The surface that this binder covered on Prp, a ribosomal processing cysteine protease from Bacillales, was largely helical, bordered by strands and loops. The binder was a three-helix miniprotein of 72 residues that lay against it mainly through its first and third helices.

Target sequence: MINVRITRVSAQGAIVGFAVKGHAEYARKGWDIVCAGVSTVTFGTVNSIEELTGVVLDTSIDDGFLSGTLVPVEDPEVSAKIQLLLESMVVMLGNIAESYGKYIKIQQVII

Starting binder: SEEEARRLIRQIIGGLAALAAQPPRSPAEMERRLDEIERLIDELERAGGRPQTVRIARSIVRDLRAENRRRQ

Folding the sequences together gives this model.
Amino acid sequence: MINVRITRVSAQGAIVGFAVKGHAEYARKGWDIVCAGVSTVTFGTVNSIEELTGVVLDTSIDDGFLSGTLVPVEDPEVSAKIQLLLESMVVMLGNIAESYGKYIKIQQVII
Amino acid sequence: SEEEARRLIRQIIGGLAALAAQPPRSPAEMERRLDEIERLIDELERAGGRPQTVRIARSIVRDLRAENRRRQ
Repeated sequence: MINVRITRVSAQGAIVGFAVKGHAEYARKGWDIVCAGVSTVTFGTVNSIEELTGVVLDTSIDDGFLSGTLVPVEDPEVSAKIQLLLESMVVMLGNIAESYGKYIKIQQVII
Repeated sequence: SEEEARRLIRQIIGGLAALAAQPPRSPAEMERRLDEIERLIDELERAGGRPQTVRIARSIVRDLRAENRRRQ
């Protein structure tokens, strides 16, 4: 199971981090496709933030999947662009989870 | 160059997207597709791509390859 954790300041508030982790449980047919899709969305989002805003997220690899945290950004317009891109990532991961719900679970975490 | 590094990153992301859109028909085809992406990652490193970016890309390929081999 791929576990996606989205960390927010409040239930509908700003995203401050995401973590994508997998367990050693064997996937059925399509696991490699789901992993490729999740990797494309997460890596593509981090790259898009860098290309479009110049901001580099603080990223790490855990269990072969990408995790990232957002450091504070002073410019409110840049911050808003980053949030839109992160919300887009959440939507895309949600679309994958709707189609492949036996492979991927998404949860929200409030700090 | 920075311009060359950006182009290679887009190609790597495109390769990953292609795996999802046009799934490999066999474990051997998956290995070949991953080898192609890894060649792009090697070029990114030589072109001066950021070490963090290279590590992320290599980790993704490594995990896809390991999963592909578990299914054999």

Every structure and binding outcome described here came from a prediction model, and none was measured. Each step swapped one or two binder residues in the parent, meaning the best design up to that point.

The first step was S59Y, in helix 3. Bearing this swap, the binder was predicted to bind with about unchanged strength. Ser59 had rested against the target's Ile61. Tyrosine kept that contact and reached the target's Gly64, hydrogen bonding to its backbone. The site evidently had room for a ring, but the extra contacts brought no clear gain, and the parent stayed.

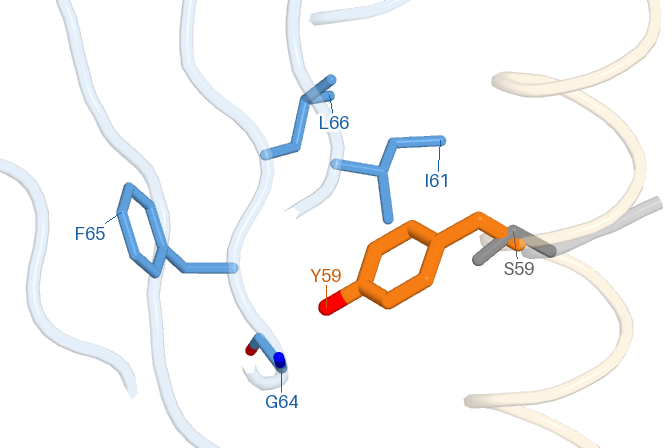
S59Y beside the target's Ile61 and Gly64, with the old side chain in gray, the new one in orange and target residues in blue. Dashes in these pictures mark polar contacts in a single prediction; the description keeps to bonds found in a majority of the models.

In the A17L/I60V variant, predicted recognition of the target was far poorer than in the parent. Ala17, in helix 1, had made a backbone hydrogen bond to the target's Thr40, while Ile60, in helix 3, lay against its Ser39 and Phe43. The variant could not be placed reliably. Added bulk at 17, lost bulk at 60, or both could have been responsible.

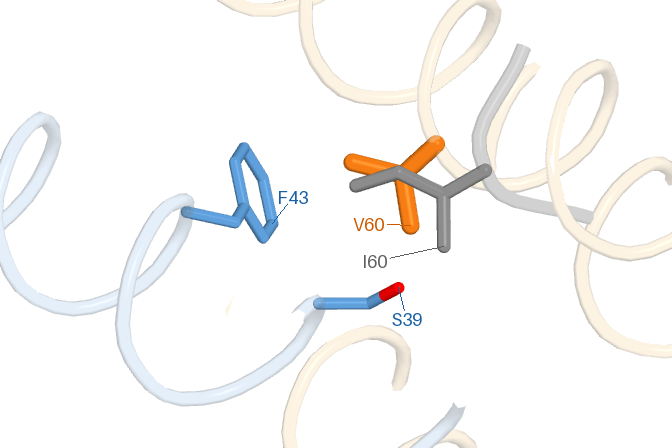
I60V with the target's Ser39 and Phe43.

I13T, in helix 1, was a probable wash in the prediction. Ile13 had sat against the target's Phe43 and Asn47, which the smaller threonine only grazed. The binder's Ile12 picked up contact with Phe43, perhaps compensating. The swap was not kept.

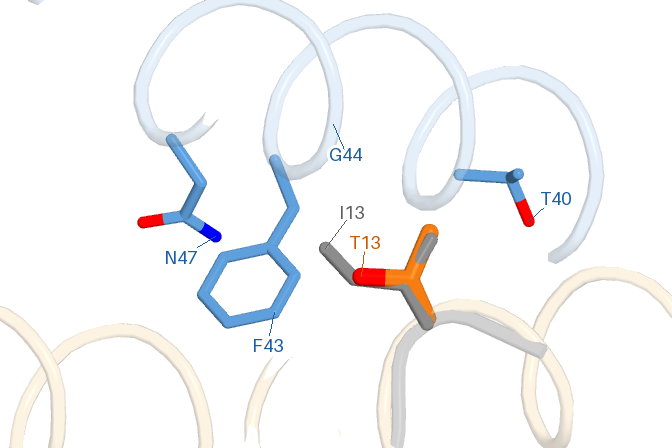
I13T among the target's Thr40, Phe43, Gly44 and Asn47.

With L16H, the binder was expected to bind far less strongly. Leu16, in helix 1, had only brushed the target's Ala36, Thr40 and Phe43, yet histidine left no trustworthy model of the complex. A polar ring may have been a poor fit for this mostly nonpolar spot.

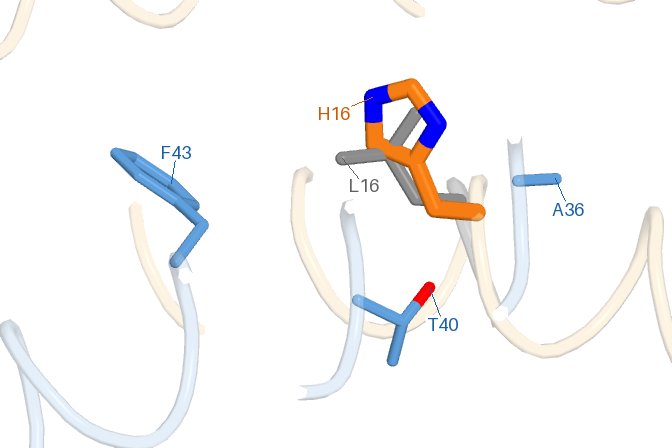
L16H facing the target's Ala36, Thr40 and Phe43.

In the Q52H/I60F variant, modelled recognition was poorer than in the parent. Gln52, in helix 3, had hydrogen bonded to the target's Thr59, including its backbone. Histidine might have missed those bonds, and phenylalanine at 60 might have crowded the target's Phe43. The binding arrangement became uncertain, and neither swap could be singled out.

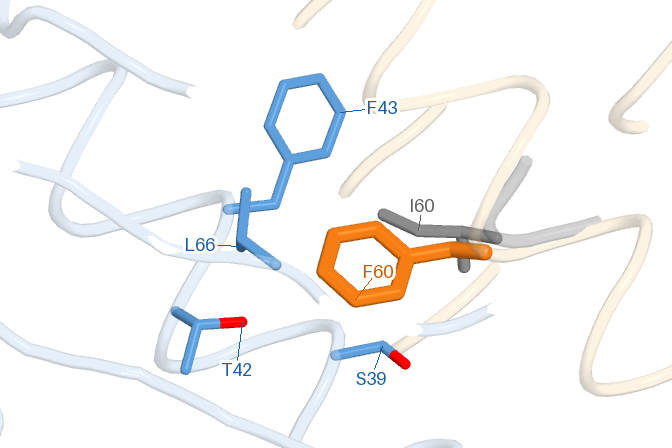
I60F near the target's Ser39, Thr42, Phe43 and Leu66.

R55K, in helix 3, came out of the prediction as a probable improvement. Neither arginine nor lysine touched the target consistently, and both are positively charged. The binder's Ile13 gained contact with the target's Gly44, but the contacts offered no direct explanation. This variant became the parent.

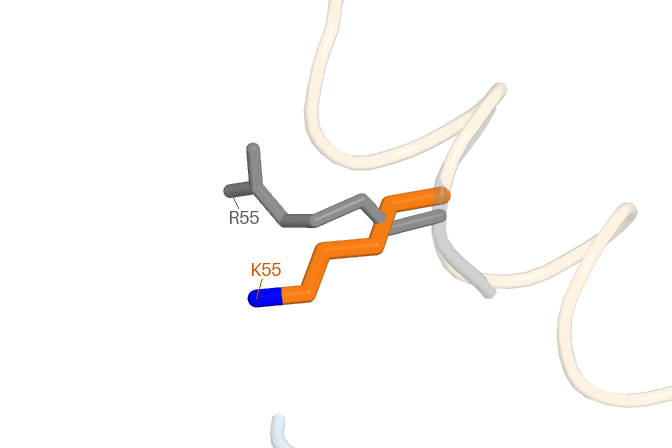
R55K, with no target residue near enough to be drawn.

Carrying R50Q/R70K, the binder was predicted to bind far less strongly, and its position on the target became unclear. Arg50, in the loop before helix 3, had formed a salt bridge with the target's Glu50 and leaned on its Val56. Arg70, in helix 3, had merely skimmed the target's Ala24. The lost charge at 50 was the likelier cause, though the pair could not prove it.

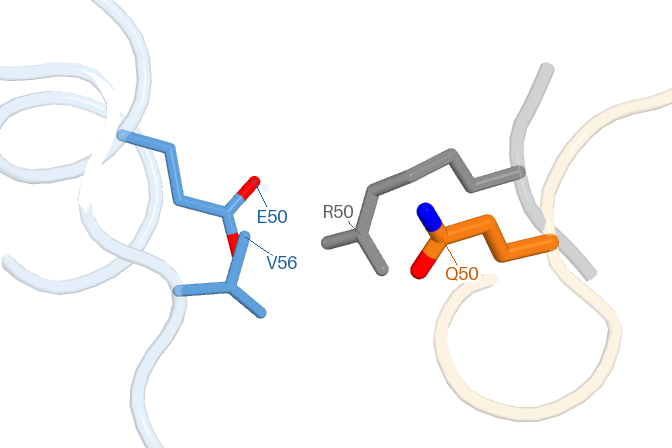
R50Q with the target's Glu50 and Val56.

In the R10Y variant, computed recognition fell far below the parent's. Arg10, in helix 1, had made a salt bridge with the target's Glu51. Neutral tyrosine cannot supply that charge pairing, which plausibly explained why no convincing complex emerged.

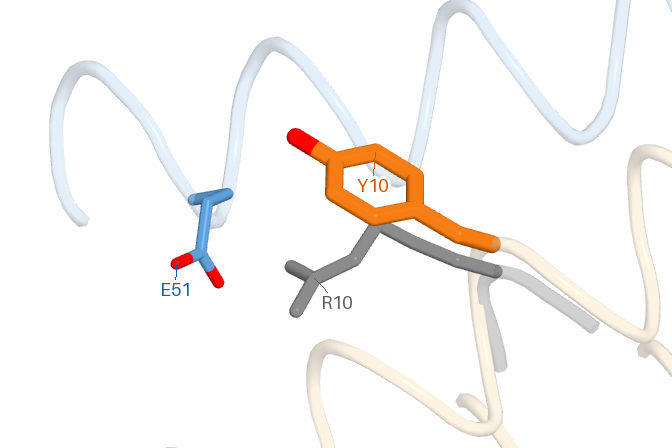
R10Y opposite the target's Glu51.

I13K was predicted to be a large impairment. The parent's Ile13 lay over the target's Phe43, Gly44 and Asn47, whereas the lysine variant found no dependable placement. Since threonine had been tolerated, the trouble was probably lysine's length or charge in a sheltered site.

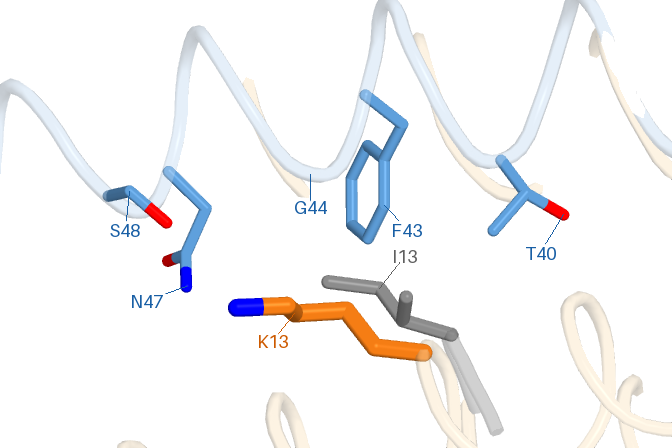
I13K near the target's Phe43, Gly44 and Asn47.

Bearing R50M, the binder was modelled as binding far less strongly, again without a clear position on the target. Methionine could in principle cover the target's Val56 as arginine had, but could not form a salt bridge with its Glu50. This lone swap suggested that a long, flexible chain was not enough without the charge.

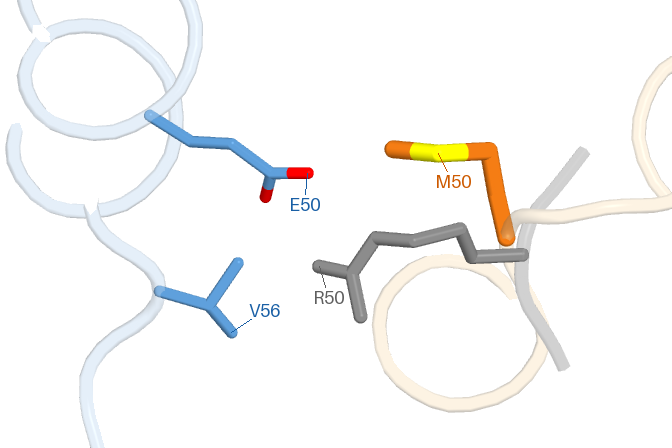
R50M beside the target's Glu50 and Val56.

In the Q52E variant, predicted recognition was poorer than in the parent. Gln52's hydrogen bonds to the target's Thr59 disappeared, and glutamate made no lasting contact. The two side chains are nearly the same shape, but only the amide ordinarily donates hydrogen bonds, so the site probably needed a donor.

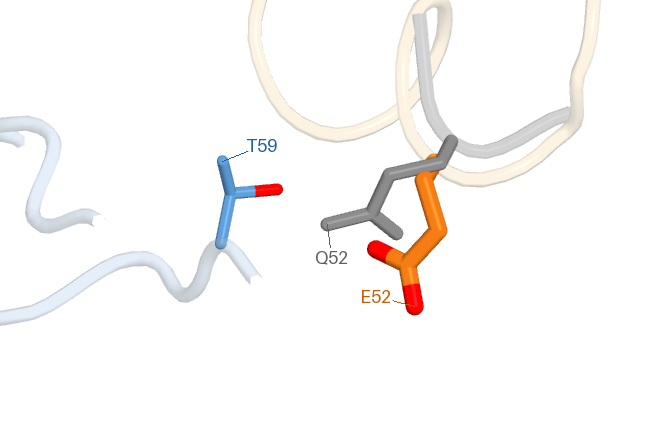
Q52E next to the target's Thr59.

L16P/R50A was a large probable impairment in the model, which gave no reliable complex. Alanine removed the side chain that had paired with the target's Glu50. Proline replaced the leucine near its Ala36, Thr40 and Phe43, and likely distorted helix 1, since proline lacks the backbone NH that helices depend on. Either swap might have sufficed.

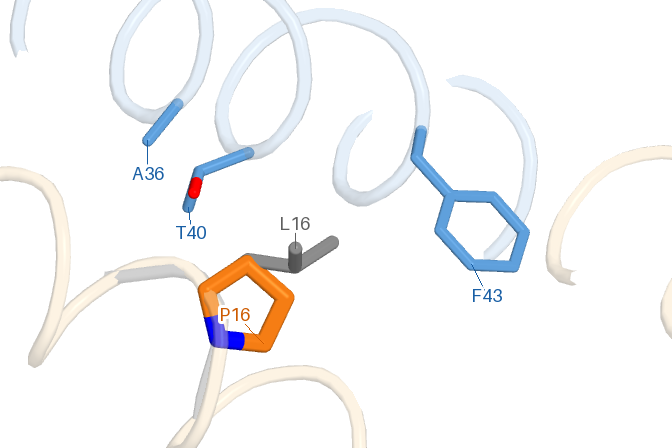
L16P near the target's Ala36, Thr40 and Phe43, with the variant laid onto the parent's pose.

With S59D, the binder was expected to bind far less strongly. Aspartate touched the target's Ile61 just as serine had, so the contacts did not account for the drop. Because tyrosine had fitted, charge was a better suspect than size, particularly with the target's Asp63 in the adjoining loop.

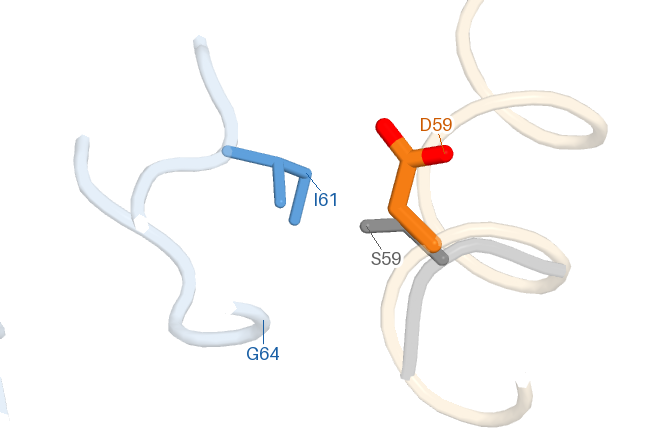
S59D with the target's Ile61 and Gly64.

In the R6E/A20I variant, which altered helix 1 twice, computed recognition was poorer than in the parent. Arg6 had grazed the target's Glu51, and glutamate now put a like charge against it. Isoleucine at 20 pressed on the target's Ala36 and Gly37, which alanine had hardly reached. Meanwhile, the binder's Ile13 lost contact with Gly44, and its Ala17 lost the bond to Thr40. Repulsion, extra bulk or both may have nudged the helix out of place.

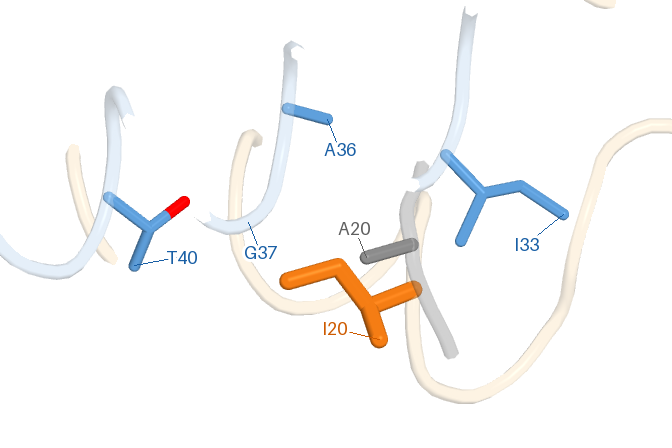
A20I against the target's Ile33, Ala36, Gly37 and Thr40.

E67Q, in helix 3, was predicted to be a large improvement. In the parent, Glu67 lay against the target's Trp31; glutamine kept that contact and added a hydrogen bond to it. The swap also removed a negative charge near the target's Asp32, which may have eased repulsion. This variant became the parent, carrying R55K with it.

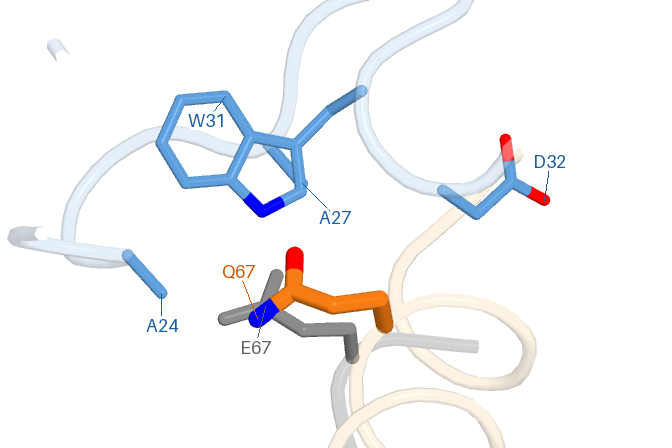
E67Q near the target's Ala24, Ala27, Trp31 and Asp32.

Bearing I60V alone, the binder was predicted to bind far less strongly. Valine still touched the target's Ser39 but no longer reached Phe43. One missing carbon apparently opened a gap beside that ring. This swap could therefore have accounted for the earlier A17L/I60V result, leaving the effect of leucine at 17 unknown.

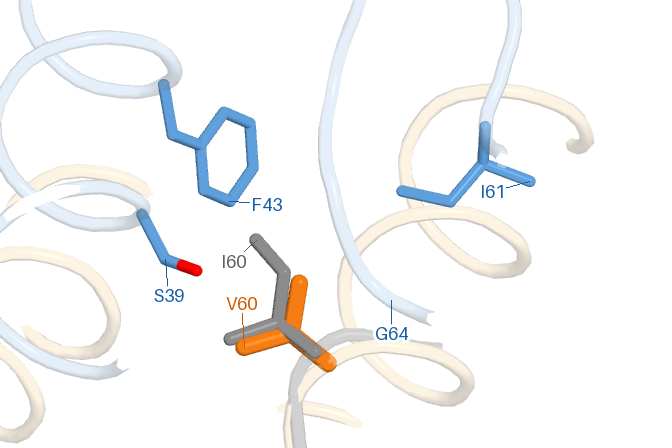
I60V with the target's Ser39, Phe43, Ile61 and Gly64.

In the A17G/D63T variant, modelled recognition was improved over the parent. Gly17 preserved alanine's backbone hydrogen bond to the target's Thr40. In helix 3, the binder's Asp63 had lain against the target's own Asp63 and Gly64, and threonine kept both contacts while hydrogen bonding to the backbone of each. Trading like charges for hydrogen bonds was a plausible benefit, but glycine's share could not be separated. Both swaps were kept.

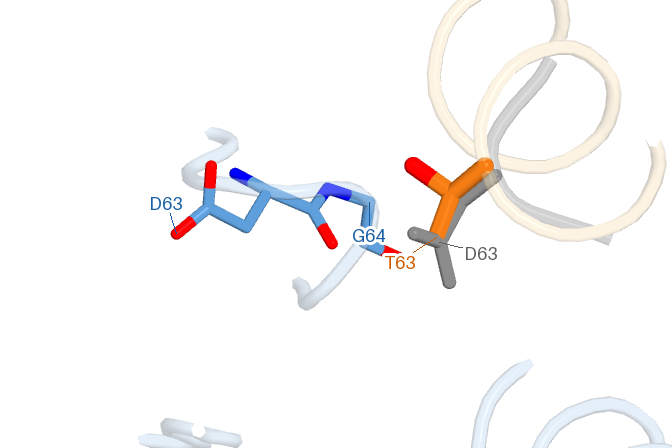
D63T against the target's Asp63 and Gly64.

The best design overall was thus A17G/R55K/D63T/E67Q, with a confidently modelled interface and far better predicted binding than the starting binder.

Final binder: SEEEARRLIRQIIGGLGALAAQPPRSPAEMERRLDEIERLIDELERAGGRPQTVKIARSIVRTLRAQNRRRQ

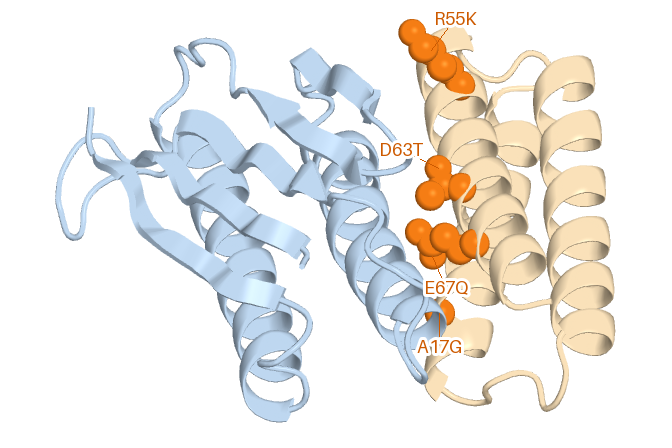
The whole final complex, with the target in pale blue, the binder in pale orange and the side chains that differ from the start as orange spheres.

Taken together, the predictions favored a nonpolar center around the target's Phe43, covered by the binder's Ile13, Ile56 and Ile60, with Leu16 alongside. Position 60 needed isoleucine's reach, while 13 also accepted threonine. At the edge, they favored the binder's Arg10 and Arg50 paired with the target's Glu51 and Glu50. Neutral hydrogen-bonding side chains suited helix 3: Gln52 for the target's Thr59, Gln67 for its Trp31, and probably Thr63 for the backbone of its Asp63 and Gly64. Lysine was preferred at 55, for unclear reasons. The changes to avoid were lysine at 13, histidine at 16, valine at 60, loss of either paired arginine, and negative charge at 52, 59 or 67 on a binder facing this already acidic surface.